User: What chemical problem does this site on a bacterial response regulatory domain-containing protein pose for an antibody Fv?

Target: MIRERARETVLRKVLIADPKMALPDELSTFFQKRDITIIGVANMKETLLTLQKDAVDVMILGSSMLGEDCSLIPIVKGIQHSIPIIVCADVNSPELERCARQKGIFFYHIKSFGNQDLEMAIEGALQKSSRQ

Starting Fv: VH: EVQLQESGPSLVKPSQTLSLTCSVTGDSDSGYDLSWIRKFPGNKLEYMGYINPYDFPVYHPSLKSRISITRDTSKNQHYLQLSSVTTEDTATYYCANEDLDYWGEGTLVTVSA VL: DIVLTQSPATLSVTPGDSVSLSCRASQSIDSYLHWYQQKSHESPRLLIKYASELESGIPSRFSGSGSGTDFTLSINSVETEDFGMYFCQQAFHRPYTFGGGTKLEIK

Structure prediction before any mutation:
């Protein structure tokens, strides 16, 4: 059973699309402890290329990359339909939150609220990922 | 256009579980967040929680130990369960979209011995 | 939790009067405040979002103003269909919270 579980452990991949996102030490530790592979991209081109090449379990999307009318969200879903998307915003912006939620996201995170709710959201999103 | 309708028992005894259904018609339920709100006697409104398009619930901290919000996308239905109810849980219960701009008609639930 | 305090609790007016309803937040919520109307036996109806944006289909006699902690809903020339309860709701922090309501009633 232990060897079977170890062989069945698939490395989970989290795509972080945010050129402005700094990973706090607590969040970096969270990923390391769980053997989560992090892929960082800084622009739309890299984001789209990565999604077309790799099966990604969860996407963390910086609010600066959403584009007009939050258009990046439906574009990403067009490539990986069931991908859970967590939007991370630098500033409190309920108008932007509403825009993002109308496009169907997993969670809207405000960076100034600390990482505990973000970690909860990442674990929940990994459980709901269609790659499982 | 989205339409929301709450249903369930109007009378629940103390210590039992309150169970309500919100039926969604009109638009596809794909990507749709649903919230539950209740209005107490005396016109106090309380936001109870929501469930996201991925079946992940987020609850009001004061209710977290007693509340369950779930959904069945094949039926376009969302469910509220509130356990261990007391007379203080007597309220009109509403479902609404995440932005609270579309509300159901509401259903009065009385908790009484 | 962010507490919203609405005043007055009851406002008695004659149709044709102009009125203002107050909502005060316990901390700054920028402009992230919404106003709802609820008539007897009806669900809440969104009137104003983000303090001042009139919702589609709402008569122009309704307007909202304010930011930070002090917010006002104004009704110019109250009509008979305007009587009922009015609630403010903050959309700044979860959990969202509501004010206690103002009852607008006929004098």
């Amino acid at each position: 059973m232990i060897r079977e579980r170890a062989r069945e452990t698939v490395l989970r991949k989290v795509l972080i699309a945010d050129p402005k996102m700094a990973l706090p030490d607590e969040l970096s530790t969270f990923f390391q402890k769980r053997d989560i592979t992090i892929i960082g991209v800084a622009n739309m081109k890299e984001t789209l290329l990565t999604l077309q090449k790799d099966a990604v379990d969860v996407m963390i999307l910086g609010s600066s990359m959403l584009g007009e009318d939050c258009s990046l969200i439906p574009i990403v879903k067009g490539i990986q339909h069931s991908i859970p998307i967590i939007v991370c915003a630098d500033v409190n912006s309920p108008e932007l939150e509403r825009c993002a939620r109308q496009k169907g996201i997993f969670f809207y995170h405000i960076k100034s609220f600390g990482n505990q709710d973000l970690e909860m959201a990442i674990e929940g999103a990994l459980q709901k990922s269609s790659r499982q | 256009e989205v339409q929301l309708q709450e249903s369930g028992p109007s009378l629940v005894k103390p210590s039992q579980t309150l169970s309500l259904t919100c039926s969604v018609t009109g638009d596809s339920d794909s990507g749709y967040d649903l919230s539950w709100i209740r209005k107490f006697p005396g016109n106090k409104l309380e936001y109870m929680g929501y469930i996201n398009p991925y079946d992940f619930p987020v609850y009001h901290p004061s209710l977290k130990s007693r509340i369950s919000i779930t959904r069945d996308t094949s039926k376009n239905q969302h469910y509220l369960q509130l356990s261990s109810v007391t007379t203080e849980d007597t309220a009109t219960y509403y479902c609404a979209n995440e932005d609270l701009d579309y509300w159901g008609e509401g259903t009065l639930v009385t908790v009484s011995a | 939790d962010i507490v919203l305090t609405q005043s007055p609790a009851t406002l008695s007016v004659t149709p044709g009067d102009s009125v203002s309803l107050s909502c005060r937040a316990s901390q700054s919520i920028d402009s992230y405040l919404h106003w709802y109307q609820q008539k007897s036996h009806e669900s809440p109806r969104l009137l104003i979002k983000y303090a001042s944006e009139l919702e589609s289909g709402i008569p122009s006699r309704f307007s909202g103003s304010g930011s930070g902690t002090d917010f006002t809903l104004s009704i110019n020339s109250v009509e008979t269909e305007d009587f009922g309860m009015y609630f403010c709701q903050q959309a700044f922090h979860r959990p969202y919270t509501f004010g206690g309501g103002t009852k607008l009633e006929i004098k």

Advisor: The site sets charged helical side chains, including Glu95, Arg98 and Arg101, beside a hydrophobic stretch around Phe106. A binder has to cover nonpolar surface while accommodating both signs of charge. All structures and binding outcomes here are predictions, with no affinity measurements behind them. Numbering is sequential along each chain, not by an antibody scheme.

User: The first trial is light-chain Y32F+F92Y+R94Y. Tyr32 grazes target Asn92, Phe92 has no lasting contact, and Arg94 lies near the target's like-charged Arg101. What happens?

Advisor: Predicted binding is essentially unchanged. The variant has no reliable pose to interpret, and the starting Fv remains the working design.

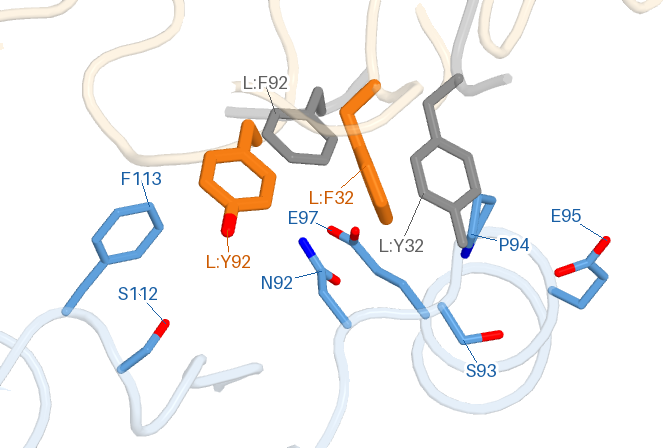
Light-chain Y32F and F92Y near target Asn92, Pro94 and Glu95, with old side chains gray, new ones orange and target residues blue. Each close-up shows one of several predicted models, with close polar atoms joined by dashes; the text follows the consensus of the predictions, so the two can differ.

User: What about light-chain Y32I+F92Q+Y96V? Like Phe92, Tyr96 has no persistent contact.

Advisor: Predicted binding is reduced, so the set is dropped. Losing three aromatic rings may undermine the loops, but the pose is too uncertain to say.

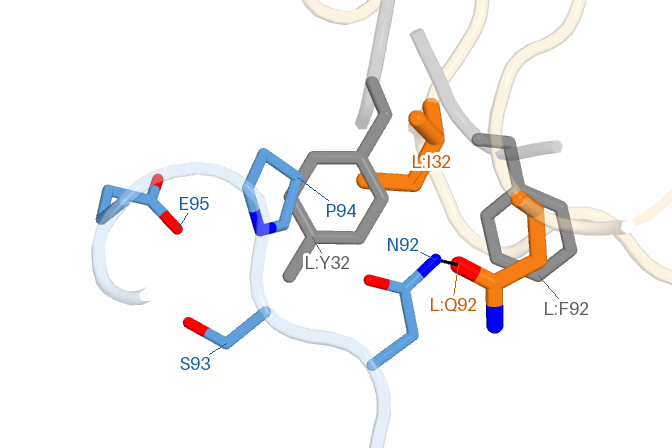
Light-chain Y32I and F92Q near target Asn92, Pro94 and Glu95.

User: In heavy-chain CDR-H2, Phe56 rests against target Phe106 and Gly124. What does F56W do?

Advisor: It greatly improves predicted binding and enters the working design. Trp56 keeps both contacts and adds Phe107, Met120 and Ala121, although heavy-chain Asn52 stops packing against Phe106. The larger indole probably covers more of this hydrophobic patch.

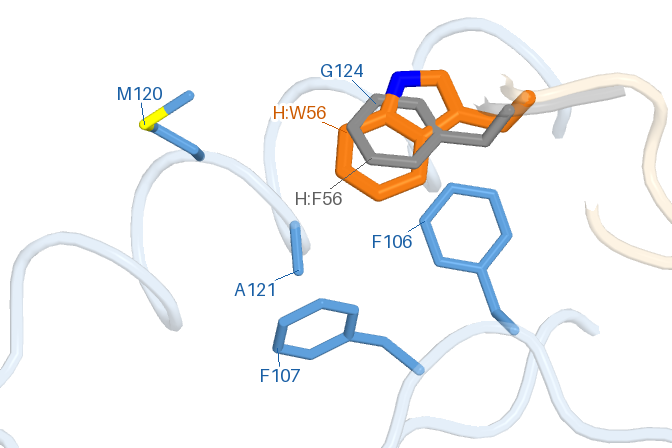
Heavy-chain F56W with target Phe106, Phe107, Met120, Ala121 and Gly124.

User: Light-chain Tyr96 now brushes target Glu97. How does Y96E fare?

Advisor: With reduced predicted binding, it is set aside. Glu96 finds no stable partner, and light-chain Tyr50 loses contact with target Glu95. Removing the ring, or placing an acid near Glu97, may be responsible.

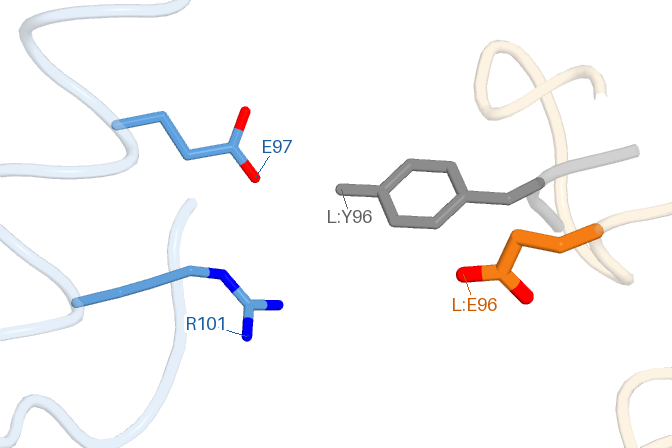
Light-chain Y96E near target Glu97 and Arg101.

User: And light-chain S31K, where the CDR-L1 serine makes no consistent contact?

Advisor: Predicted binding is much improved, and Lys31 is carried forward. It forms a salt bridge with target Glu95, probably because it supplies the reach and charge that serine lacks. Heavy-chain Tyr32 and Asn52 also gain packing against target Gln102 and Phe106, respectively.

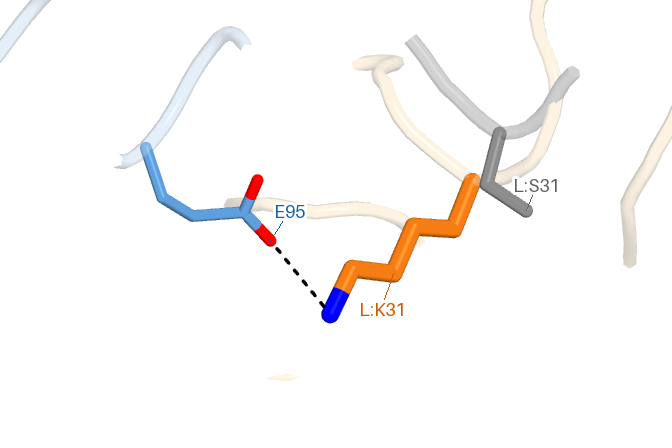
Light-chain S31K beside target Glu95.

User: Consider heavy-chain D55V with light-chain Y32S+F92M. Asp55 and Phe92 hydrogen-bond through their backbones to target Lys128 and Asn92, while Tyr32 contacts Pro94 and hydrogen-bonds to Glu95.

Advisor: Predicted binding is sharply reduced, with no trustworthy pose, so none is kept. Serine probably cannot replace the ring's packing, but the three effects are inseparable.

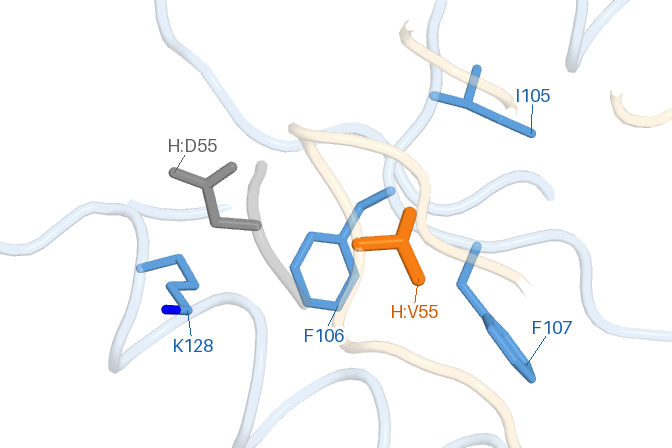
Heavy-chain D55V, overlaid on the earlier pose, near target Phe106 and Lys128.

User: Heavy-chain Pro53 sits against target Gly104. What follows from P53M?

Advisor: A large reduction in predicted binding, so proline stays. Met53 still touches Gly104, but heavy-chain Tyr32, Asn52 and Tyr54 lose packing against target Gln102, Phe106 and Ile105, respectively. Proline's rigid ring likely holds the loop in a shape that positions its neighbours.

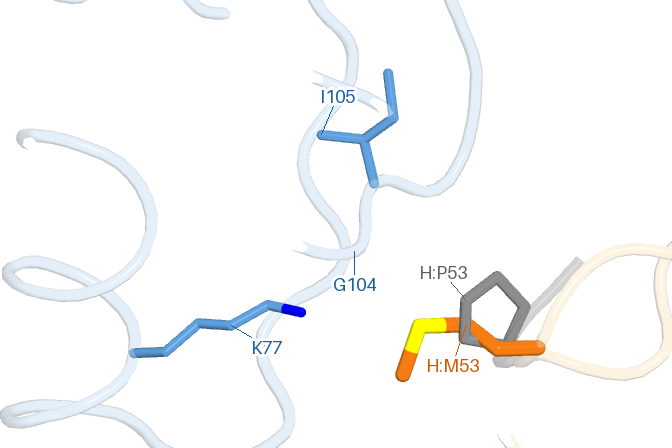
Heavy-chain P53M near target Lys77, Gly104 and Ile105.

User: How about heavy-chain D33Y+E98D with light-chain F92Y? Asp33 forms a salt bridge with target Arg101, Glu98 lies against that arginine, and Phe92 has its backbone bond to Asn92.

Advisor: Predicted binding is improved, and all three join the working design. Tyr33 lies against Arg101 and hydrogen-bonds to the backbone of target Ile105, while Asp98 takes over the salt bridge. Tyr92 keeps the backbone bond and adds packing against Asn92.

Elsewhere, heavy-chain Tyr54 trades target Ile105 for Lys128. Target Arg98 loses a salt bridge with heavy-chain Asp101, but also the like-charged company of light-chain Lys49. Giving Arg101 both a ring and a carboxylate plausibly helps, though no single substitution can be credited.

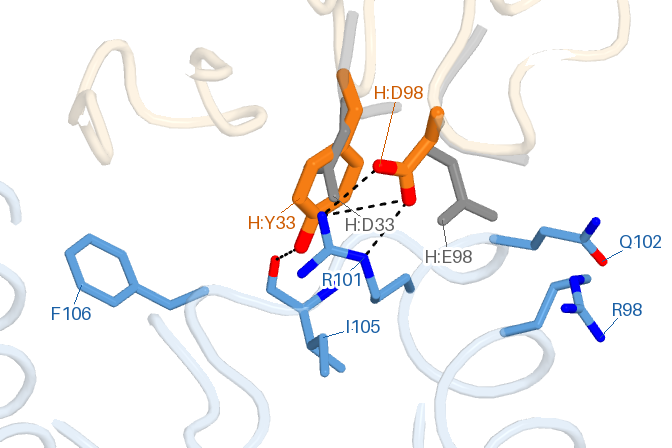
Heavy-chain D33Y and E98D with target Arg98, Arg101 and Ile105.

User: Next comes heavy-chain Y33L+Y54F with light-chain Y92I. Tyr33 and Tyr92 make the contacts just described. Tyr54 hydrogen-bonds to the backbone of target Ile83 and touches Ile83, Pro84, Phe106 and Lys128.

Advisor: The set is discarded, as predicted binding is greatly reduced. No dependable pose emerges, but losing the two heavy-chain hydroxyls could cost their bonds to the target backbone.

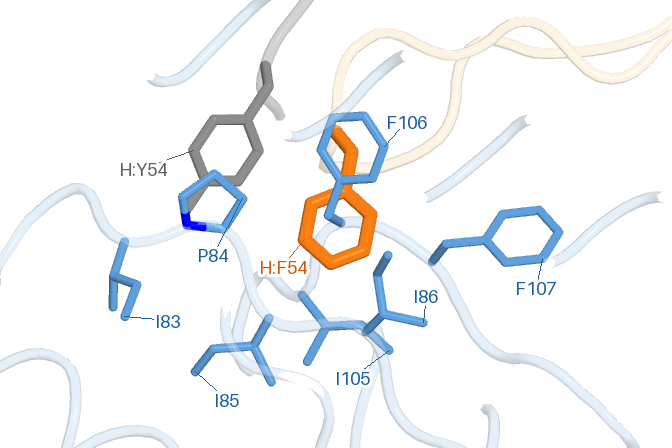
Heavy-chain Y54F, overlaid on the earlier pose, near target Ile83, Pro84 and Phe106.

User: What of heavy-chain Y33I+N52I+Y54K? This replaces those two tyrosines and Asn52, which hydrogen-bonds to the backbone of target Phe106.

Advisor: Predicted binding is heavily reduced, and the working design stands. The placement is uncertain, though three bonds to the target backbone are at risk, and isoleucine's side chain cannot form any.

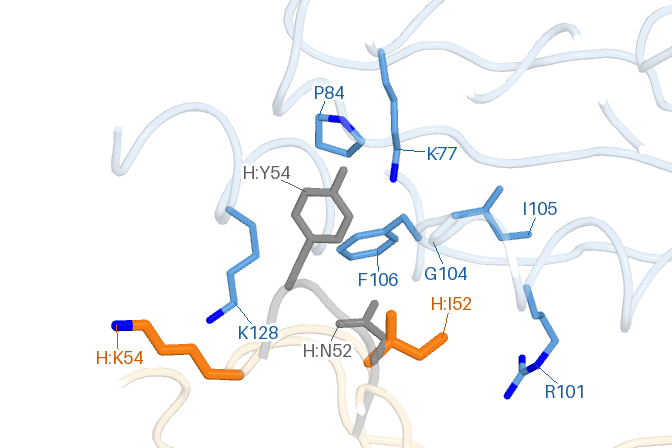
Heavy-chain Y54K and N52I, overlaid on the earlier pose, near target Pro84, Phe106 and Lys128.

User: Take heavy-chain Y32W with light-chain Y32D+Y50R. Heavy-chain Tyr32 now touches target Gly104, light-chain Tyr32 engages Pro94 and Glu95, and light-chain Tyr50 hydrogen-bonds to Arg98.

Advisor: Together they reduce predicted binding and are not retained. Trp32 still meets Gly104, while Asp32 keeps only Pro94. Arg50 forms a salt bridge with Glu95, but light-chain Lys31 loses its own. The new pairing may simply replace the old, with an unwelcome acid added nearby.

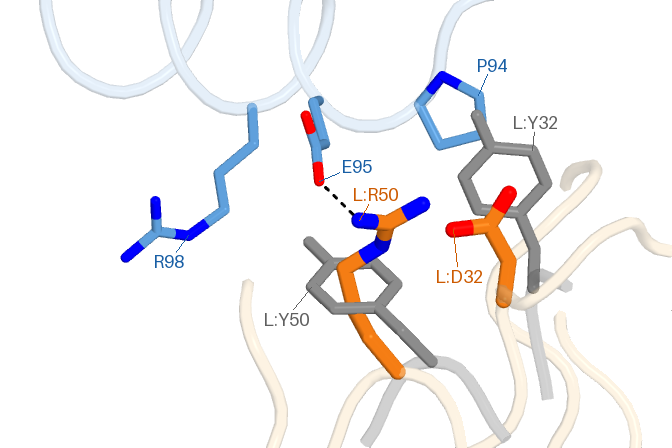
Light-chain Y32D and Y50R with target Pro94, Glu95 and Arg98.

User: What does heavy-chain Y54I do alone, given the tyrosine's contacts around target Ile83 and Phe106?

Advisor: Predicted binding is drastically reduced, so Tyr54 remains. No pose is well defined, but hydrophobicity alone seems insufficient: isoleucine lacks both the flat ring and the hydroxyl.

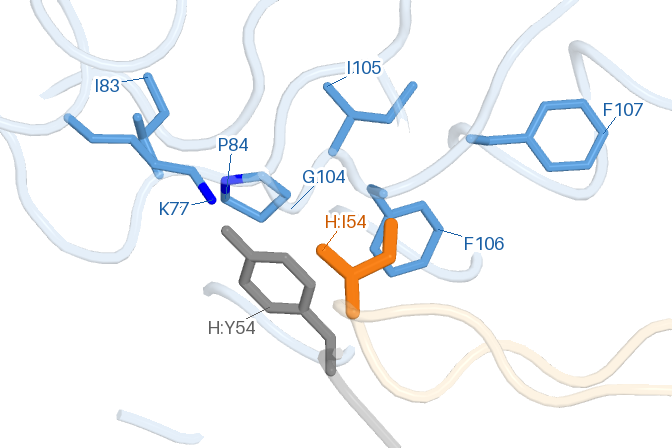
Heavy-chain Y54I, overlaid on the earlier pose, near target Ile83, Pro84 and Phe106.

User: And light-chain Y32F alone, removing the hydroxyl that bonds to target Glu95?

Advisor: That leaves predicted binding about the same, and tyrosine stays. Phe32 still lies against Pro94 and Glu95, suggesting that the ring matters more than the hydrogen bond.

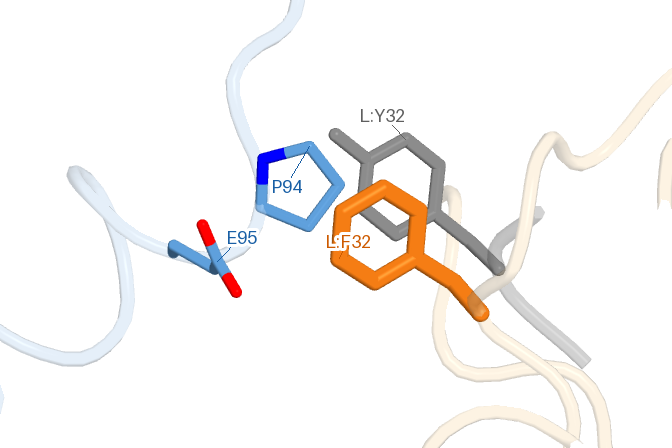
Light-chain Y32F with target Pro94 and Glu95.

User: Light-chain Tyr50 hydrogen-bonds to target Arg98. How does Y50F compare?

Advisor: Predicted binding is virtually unchanged, as is the working design. Phe50 rests against Arg98, so packing may compensate for the lost bond.

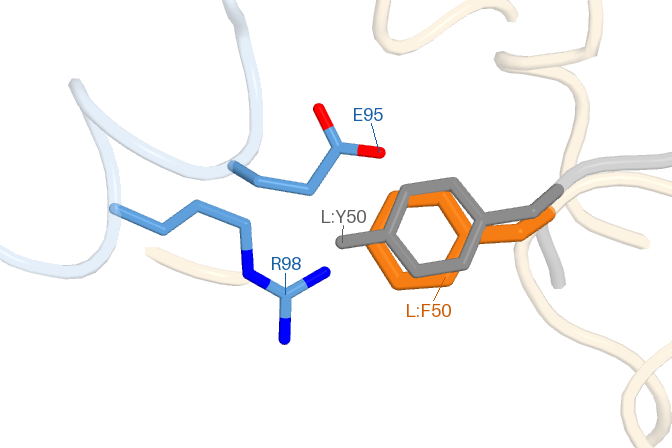
Light-chain Y50F near target Glu95 and Arg98.

User: What about light-chain K31R, at the salt bridge with target Glu95?

Advisor: There is no clear change in predicted binding, and lysine is retained. Arg31 preserves the bridge, while light-chain Lys49 again approaches target Arg98. Either long, positive side chain appears to serve.

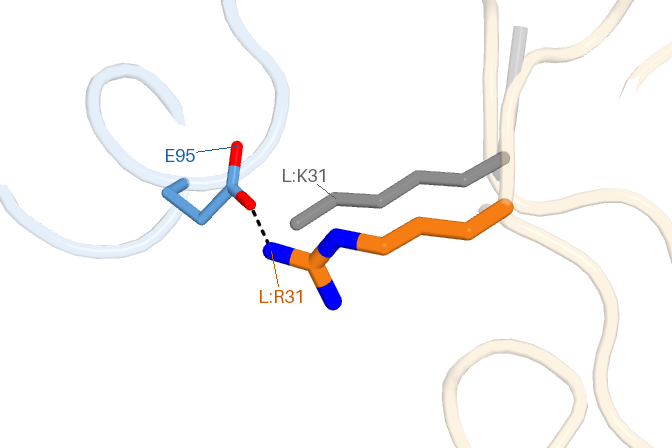
Light-chain K31R beside target Glu95.

User: Now heavy-chain Y54P+W56R+D98W. Tyr54 engages target Ile83, Trp56 covers the Phe106 patch, and Asp98 pairs with Arg101.

Advisor: Predicted binding is far reduced, and the variant is abandoned. It cannot be placed reliably, but probably gives up all three interactions while putting a charge on hydrophobic surface.

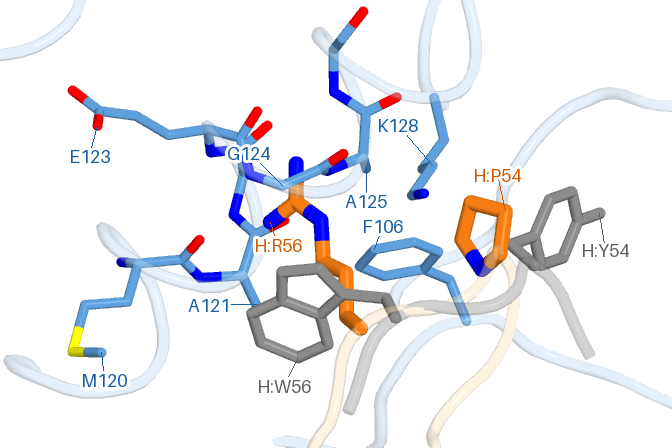
Heavy-chain Y54P and W56R, overlaid on the earlier pose, near target Phe106, Met120 and Gly124.

User: And heavy-chain V58I+D99N with light-chain Y32K? Val58 skims target Phe107, Asp99 forms a salt bridge with Arg98 and a hydrogen bond with Gln102, and Tyr32 lies against Pro94 and Glu95.

Advisor: These bring a steep reduction in predicted binding and are not adopted. Losing Asp99's charge or Tyr32's ring could explain it, but there is no credible pose to check.

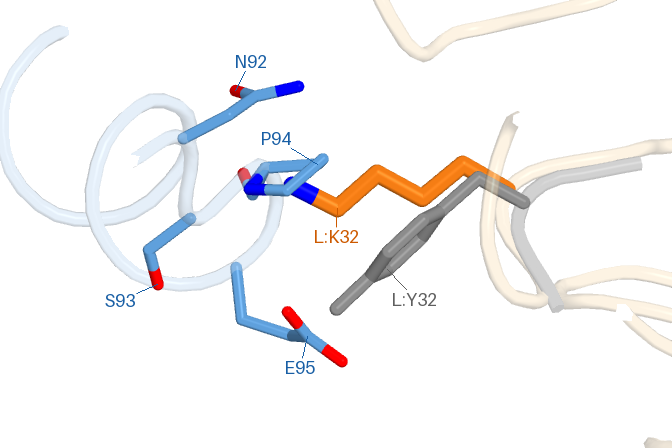
Light-chain Y32K, overlaid on the earlier pose, near target Pro94 and Glu95.

User: Which design is best overall?

Advisor: The one carrying heavy-chain D33Y+F56W+E98D and light-chain S31K+F92Y. Its predicted binding is greatly improved over the start, and its interface is modelled with confidence.

Final Fv: VH: EVQLQESGPSLVKPSQTLSLTCSVTGDSDSGYYLSWIRKFPGNKLEYMGYINPYDWPVYHPSLKSRISITRDTSKNQHYLQLSSVTTEDTATYYCANDDLDYWGEGTLVTVSA VL: DIVLTQSPATLSVTPGDSVSLSCRASQSIDKYLHWYQQKSHESPRLLIKYASELESGIPSRFSGSGSGTDFTLSINSVETEDFGMYFCQQAYHRPYTFGGGTKLEIK

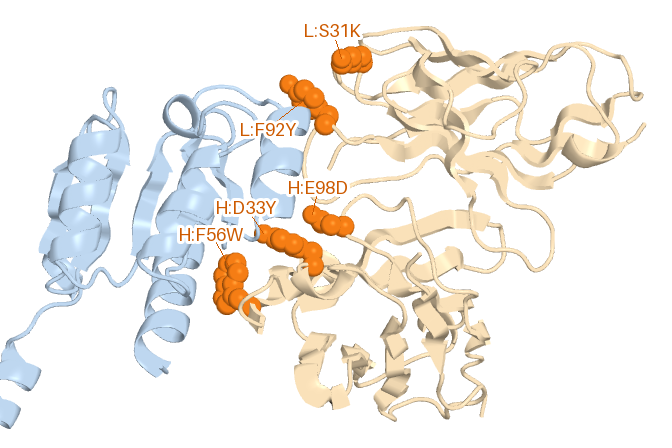
The final complex, with the target pale blue, the binder pale orange and side chains that differ from the start as orange spheres.

User: So what does this target want from a binder?

Advisor: The predictions favor heavy-chain Trp56 over the target's Phe106 patch, supported by Tyr54 against Ile83 and a rigid Pro53. They also favor lysine or arginine at light-chain 31, facing target Glu95.

On less isolated evidence, target Arg101 suits heavy-chain Tyr33 and Asp98, and target Arg98 suits heavy-chain Asp99. Light-chain positions 32 and 50 accept either tyrosine or phenylalanine.

The predictions argue against replacing heavy-chain Pro53 or Tyr54 with merely hydrophobic residues, and against placing acids near target Glu95 or Glu97. Sets of substitutions that strip several aromatic rings from the interface are also best avoided.